# Side-chain replacements in a minibinder against a Spo0A homolog

The target was the stage 0 sporulation protein A homolog from Bacillota: MSLEERRYSVLIASASENLNLALSSLLPESAFSSVQTVDSVSAAQRILAERDFDFVIVNTPLPDDTGVRFAIDACTGSTIVLLLVKSEIYMGIHDRVVSHGVFTLSKPTSRQALAQALRFLASARERMRKAEKKTLSIEKKMEEIRLVNRAKWLLINELKMDEPHAHHYIEKQAMDLCITKRQVAEKIINTYS

The starting design was a 63-residue minibinder: MAEYARRLIEAIRQAPYMTEAEYRRVLERLLEEQLAISRGAERERARRLYRMALAIGLGKARF

Computed backbone of the complex, before any changes:
Amino acid sequence: MSLEERRYSVLIASASENLNLALSSLLPESAFSSVQTVDSVSAAQRILAERDFDFVIVNTPLPDDTGVRFAIDACTGSTIVLLLVKSEIYMGIHDRVVSHGVFTLSKPTSRQALAQALRFLASARERMRKAEKKTLSIEKKMEEIRLVNRAKWLLINELKMDEPHAHHYIEKQAMDLCITKRQVAEKIINTYS
Amino acid sequence: MAEYARRLIEAIRQAPYMTEAEYRRVLERLLEEQLAISRGAERERARRLYRMALAIGLGKARF
């Protein structure tokens, strides 16, 4: 695994110069390796088609679209989405997007509230990072079990071993060759499949 | 103009660590420097950015 730096990437979809200046003041390069700002939904969609971001901030509405559907669509994988919404329609939009995991902030808002929202987003991103590591670890263990079991059946079928002998054979080969049981299983599968 | 905007952003970040009078003086200096090299519409943009930075740094801006 490469060295981890807690430096985030952010896409800002906002046509407000005032908001964009305030957000830039809250996103220093010491913590944010990439901050990209666009003023339309279409530009934001094009960028997301080519790269991922840790955060997407959408200041609704944009000139070409409300941005609500875009926020829902952007909220995939590990991307954390914040949607800024006028207070008059806030509860309706929140109720529509919360089940998709989209964060909302009512407008008008302050620099202090934006800063606090950004801190919440960072905490959410780190929780997702921990969950992703745990899920990947479980998936790897399950795939190893699957491959080892397939290799055992091939040893039983092709070499007339019983299950205990096939089990110990795989363990011994892993030990003798200084490789994982998965790697032993893969070799057996490639040999007899 | 990109450098001016960058300096305004840094001043906003530093606003909590100075008095209002100090902050106004910092922004006024940045504006003067930018106006010295700006022409036409860029001068009005420089003034607009100054007003935005002033309101943001003093906690008076709403978004």

The site centred on a helical stretch of the target, from Glu17 to Ser25, and a neighbouring patch around Thr109. The binder's first helix lay against target Leu21, Ser24 and Ser25, its third helix ran past Glu17, Asn18 and Ala22, and its terminal Phe63 sat between the two target segments. All structures and outcomes here are model predictions, and experiments might show otherwise.

## Trial 1: p.Arg13Gly

Binder Arg13, in helix 1, hydrogen-bonded to the backbone of target Ser24 and Ser25 and leaned on Ser25 and Pro28. With glycine, predicted affinity was lower. No reliable pose emerged, plausibly because glycine removes the side chain and destabilizes helices.

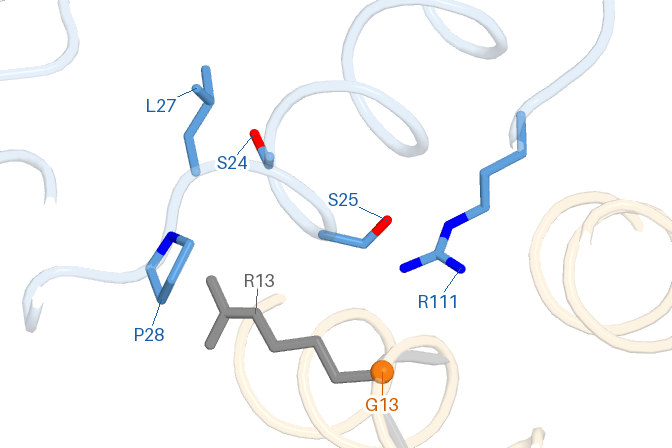
p.Arg13Gly overlaid on the earlier pose, with the old side chain gray, the replacement orange and target residues, including Ser24, Ser25 and Pro28, blue. Only one of the repeated predictions is pictured each time, with dashes for its possible hydrogen bonds; the text follows the consensus of the predictions, so the two can differ.

## Trial 2: p.Arg62Lys + p.Phe63Lys

In the binder's tail, Arg62 touched target Ser110, while Phe63 occupied a pocket lined by Asn18, Leu19, Ala22, Thr109, Ser110, Arg111 and Leu114. Two lysines were predicted to weaken binding greatly. The binder could not be placed confidently; a charge probably suited this partly hydrophobic pocket poorly, though neither replacement was isolated.

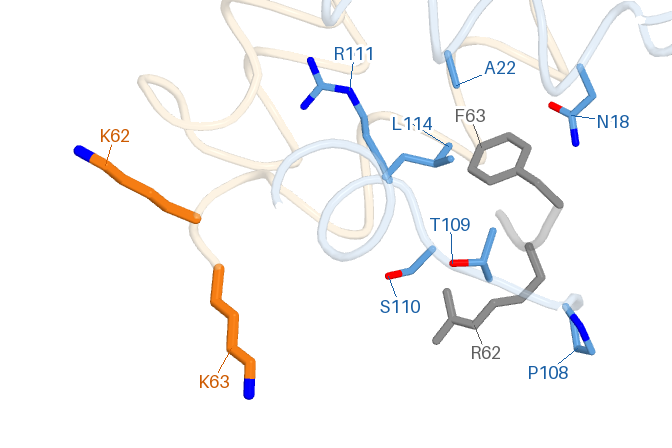
p.Arg62Lys + p.Phe63Lys on the earlier pose, near target Ala22, Ser110 and Leu114.

## Trial 3: p.Ile12Asn + p.Arg62Gln

Binder Ile12, in helix 1, rested against target Leu21 and Ser25, and Arg62 against Ser110. Predicted affinity was lower. The pose became uncertain, perhaps through lost hydrophobic cover for Leu21, the altered tail, or both.

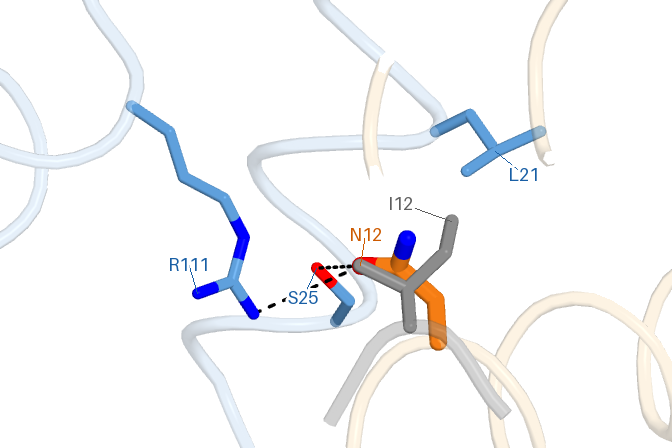
p.Ile12Asn beside target Leu21, Ser25 and Arg111.

## Trial 4: p.Arg13Trp + p.Arg62Glu

Binder Arg13 bonded to the target backbone at Ser24 and Ser25, and Arg62 met Ser110. Replacing both gave much lower predicted affinity. No dependable pose remained to show whether lost hydrogen bonds, added bulk or reversed charge mattered.

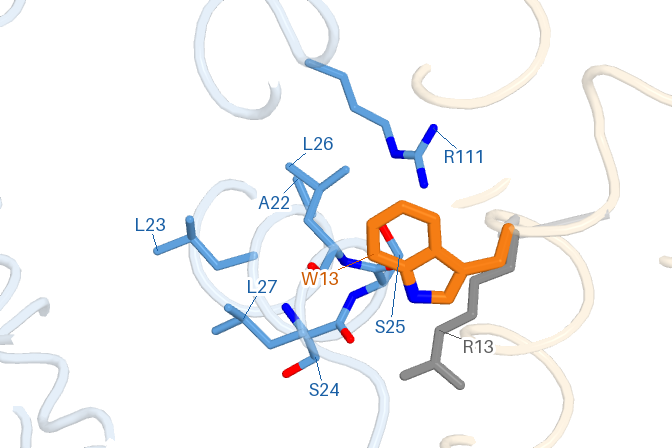
p.Arg13Trp on the earlier pose, near target Ser24 and Ser25.

## Trial 5: p.Phe63Tyr

Binder Phe63 nestled against target Leu19, Ala22 and Leu114. Tyrosine was predicted to weaken binding sharply. The complex was no longer modelled confidently, suggesting little tolerance for even one added hydroxyl.

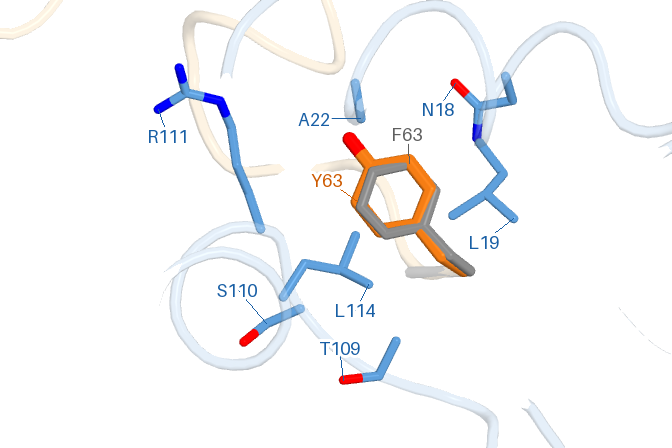
p.Phe63Tyr among target Leu19, Ala22 and Leu114.

## Trial 6: p.Ile9Thr + p.Phe63Val

Binder Ile9, in helix 1, touched target Leu21, Ser24 and Ser25, while Phe63 filled the pocket. Predicted affinity was far lower for this pair. Placement was unreliable; valine may have underfilled the pocket, but its effect could not be separated from threonine's.

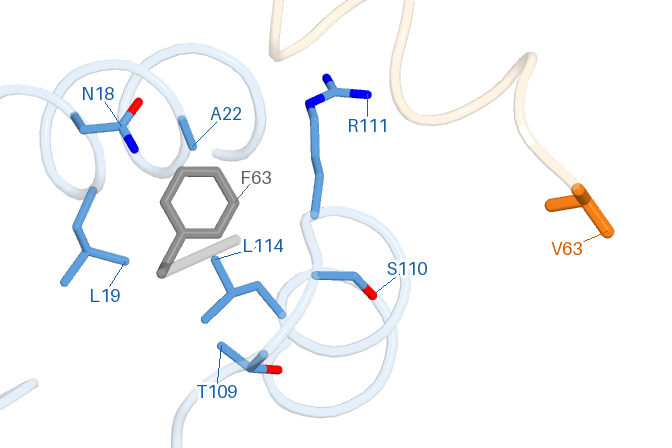
p.Phe63Val on the earlier pose, near target Leu19, Ala22 and Leu114.

## Trial 7: p.Arg45Lys + p.Phe63Leu

Binder Arg45, in helix 3, formed a salt bridge with target Glu17, and Phe63 held the pocket. Together the replacements were predicted to weaken binding markedly. No convincing pose resulted despite conserved charge and hydrophobicity, so shape probably mattered at one or both positions.

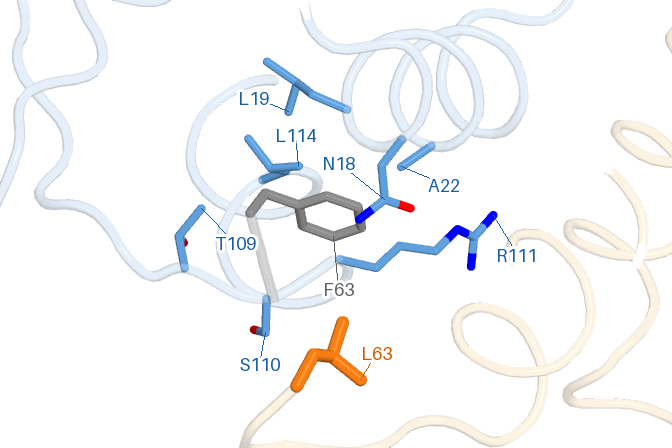
p.Phe63Leu on the earlier pose, near target Leu19, Thr109 and Leu114.

## Trial 8: p.Arg62Tyr

Binder Arg62 lay against target Ser110. Tyrosine alone left predicted affinity much lower. The pose was uncertain, and so modest an original contact does not explain so large a loss.

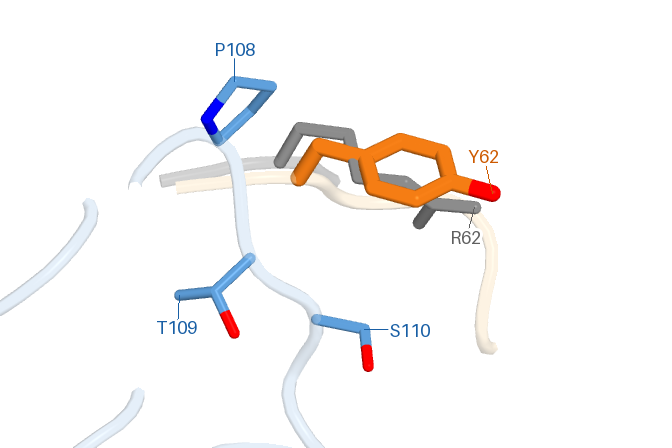
p.Arg62Tyr beside target Pro108, Thr109 and Ser110.

## Trial 9: p.Ile9His + p.Phe63Val

Binder Ile9 met target Leu21, Ser24 and Ser25, and Phe63 reached Leu19 and Leu114. The prediction was for far weaker binding. Again the binder had no trustworthy placement, consistent with an underfilled pocket, although histidine may have contributed.

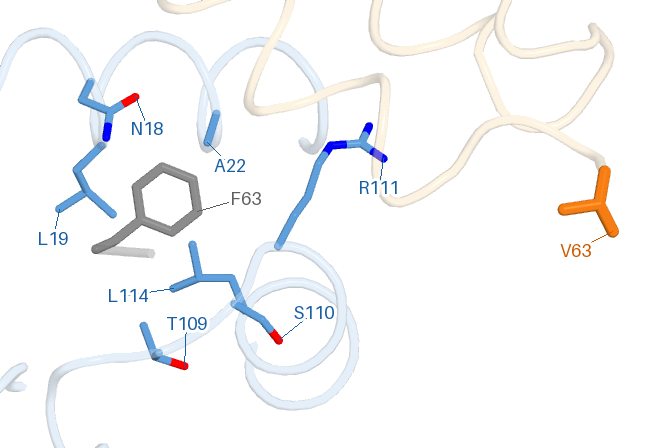
p.Phe63Val on the earlier pose, facing target Leu19, Ala22 and Leu114.

## Trial 10: p.Ile9Val

Binder Ile9 spanned target Leu21, Ser24 and Ser25. With valine, predicted affinity was higher, and this variant displaced the start as the best design so far. Val9 kept both serine contacts but gave up Leu21, so a shorter branched side chain may have fitted more comfortably.

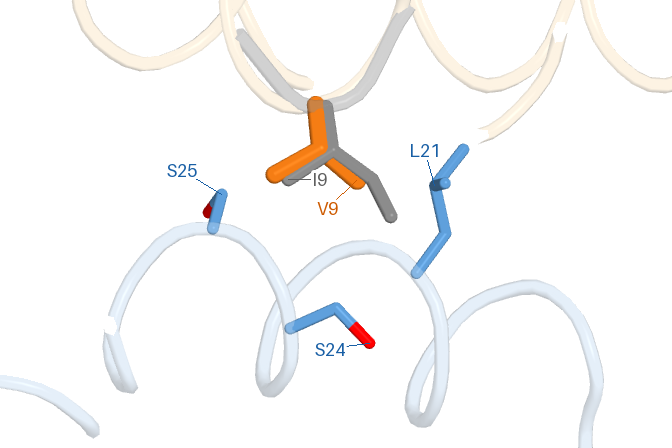
p.Ile9Val beside target Leu21, Ser24 and Ser25.

## Trial 11: p.Val9Thr

Binder Val9 sat against target Ser24 and Ser25. Threonine was predicted to strengthen binding greatly and was carried forward. It touched the same serines without a new hydrogen bond, so the contacts leave the gain unexplained. In this design, a hydroxyl may have suited the polar neighbours better than a methyl.

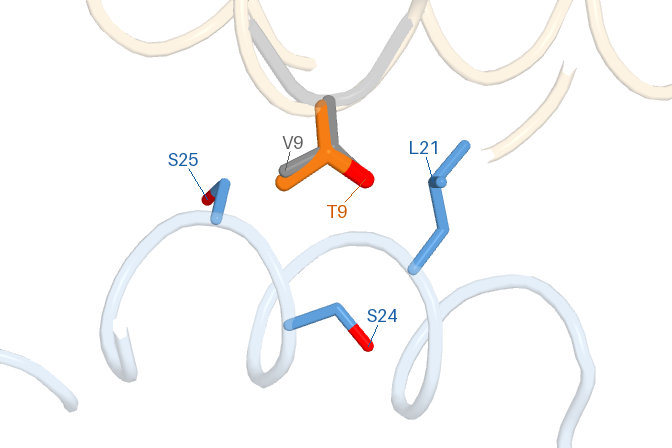
p.Val9Thr beside target Leu21, Ser24 and Ser25.

## Trial 12: p.Phe63Tyr

In the Thr9 design, binder Phe63 still filled the pocket, its backbone hydrogen-bonded to that of target Thr109. Predicted affinity was far lower with tyrosine. This time all those contacts survived; the cost may have come from crowding or burying the hydroxyl.

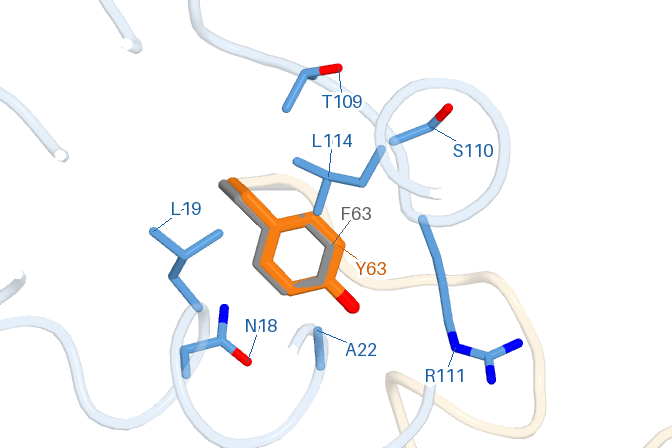
p.Phe63Tyr among target Leu19, Thr109 and Leu114.

## Trial 13: p.Ala61Pro

Ala61, in the binder's tail, only grazed target Thr109 and Ser110. Proline was predicted to weaken binding severely. The binder adopted a different pose, with Pro61 against target Trp153, possibly because proline's restricted backbone disfavoured the original path of the tail.

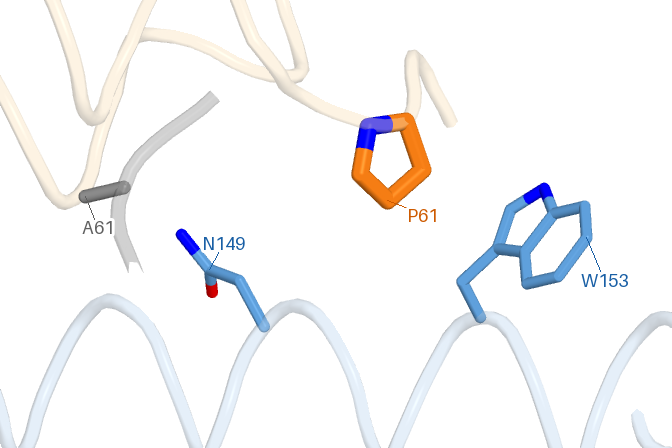
p.Ala61Pro near target Asn149 and Trp153, with the old binder overlaid on the new pose.

## Trial 14: p.Arg48Phe

Binder Arg48, in helix 3, made a second salt bridge to target Glu17. Phenylalanine gave much lower predicted affinity. The ring still touched Glu17 but could not pair with its charge, which likely explains the loss.

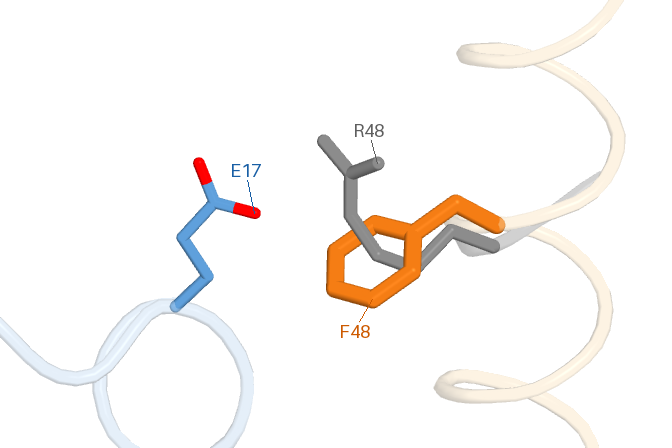
p.Arg48Phe beside target Glu17.

## Trial 15: p.Ala5Trp + p.Met52Phe

Binder Ala5, in helix 1, scarcely reached target Leu21, while Met52, in helix 3, lay on Glu17 and Asn18. Predicted affinity was higher, and both replacements joined the best design so far. Trp5 covered target Asn20, Leu21 and Ser24 and hydrogen-bonded to Ser24, while Phe52 kept methionine's partners. The broader interface may have helped, but neither replacement can be credited alone.

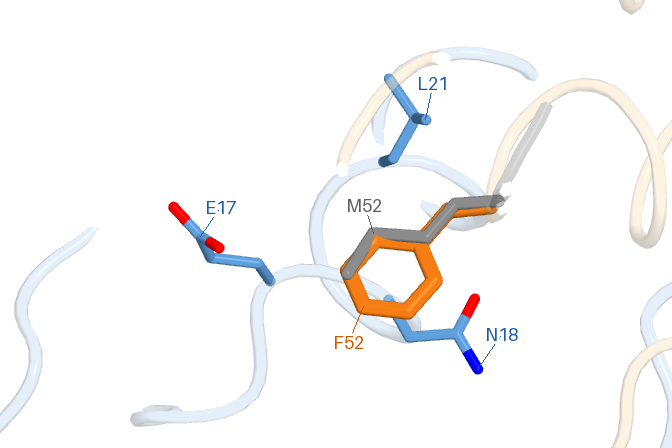
p.Met52Phe beside target Glu17, Asn18 and Leu21.

## Trial 16: p.Arg48Gln + p.Arg62Met

Binder Arg48 paired with target Glu17, and Arg62 now rested on Pro108. This combination was predicted to weaken binding substantially. No reliable pose was found; losing two positive charges, one from a salt bridge, is a plausible cause.

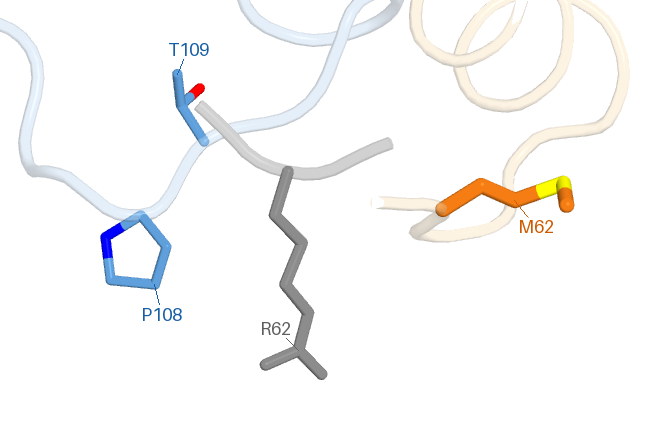
p.Arg62Met on the earlier pose, near target Pro108 and Thr109.

## Trial 17: p.Ile12Val + p.Arg45Val

Binder Ile12 now touched target Leu21, Ser25 and Arg111, and Arg45 paired with Glu17. With two valines, predicted affinity was far lower. Val12 retained only Ser25, Val45 made no persistent contact, and binder Arg13 stopped packing against Ser25. Losses on either helix could have been responsible.

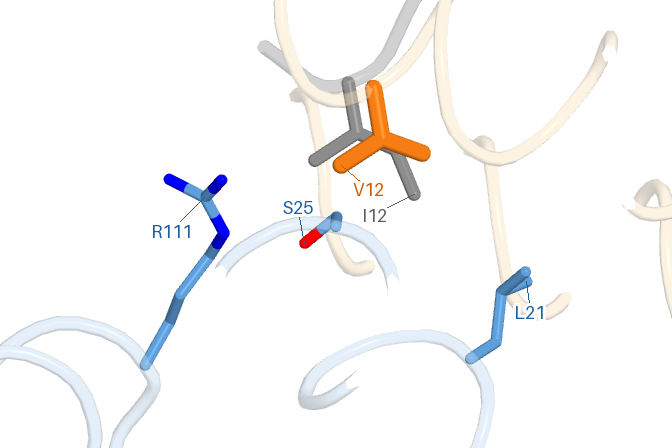
p.Ile12Val beside target Leu21, Ser25 and Arg111.

## Trial 18: p.Thr9Val + p.Tyr17Arg

Binder Thr9 met target Ser24 and Ser25, whereas binder Tyr17, in a loop, had no lasting target contact. Predicted affinity was essentially unchanged, and neither replacement was kept. Val9 touched both serines, Arg17 found no steady partner, and binder Ile12 lost target Arg111. Threonine's earlier advantage may have depended on context, or Arg17 may have offset its loss.

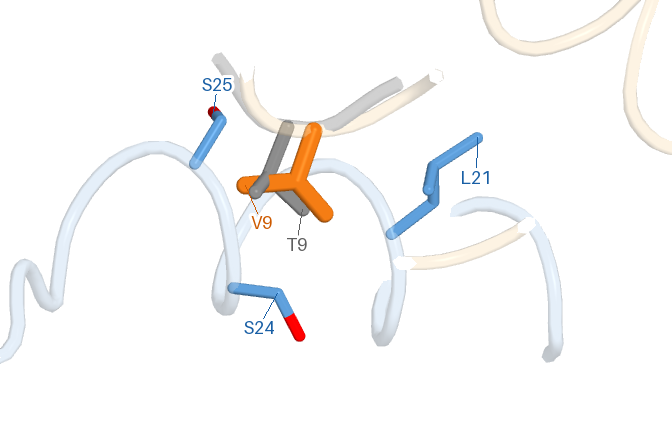
p.Thr9Val beside target Leu21, Ser24 and Ser25.

## The final design: p.Ala5Trp + p.Ile9Thr + p.Met52Phe

The best design overall came from trial 15, with far higher predicted affinity than the start: MAEYWRRLTEAIRQAPYMTEAEYRRVLERLLEEQLAISRGAERERARRLYRFALAIGLGKARF

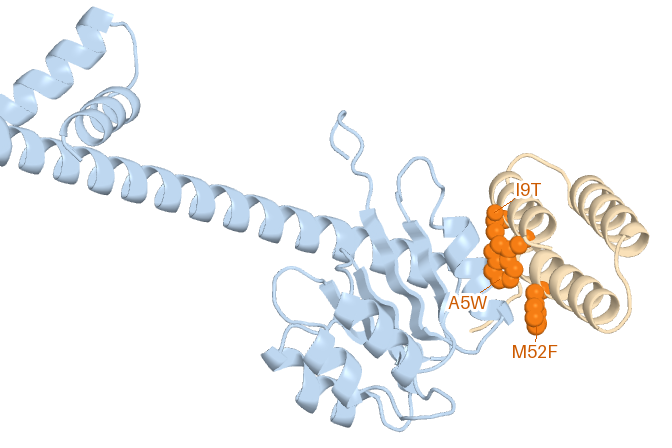
The final complex, with the target pale blue, the binder pale orange and the replaced side chains Trp5, Thr9 and Phe52 as orange spheres.

The predictions favoured phenylalanine at binder position 63, in the pocket by target Leu19, Ala22 and Leu114, and arginines at 45 and 48 facing target Glu17. In helix 1 they favoured hydrophobic Ile12, hydrogen-bonding Arg13 and a small branched residue at 9, threonine or perhaps valine. Trp5 and Phe52 were favoured as a pair. Positions 12 and 45 were changed only in combinations, and binder Leu49 and Ile56 contacted the target but went untested.

The predictions argued against adding a hydroxyl to Phe63, putting proline at 61 or removing a salt bridge to target Glu17. They also favoured keeping binder Arg62 despite its modest contact, since every variant lacking it fared worse.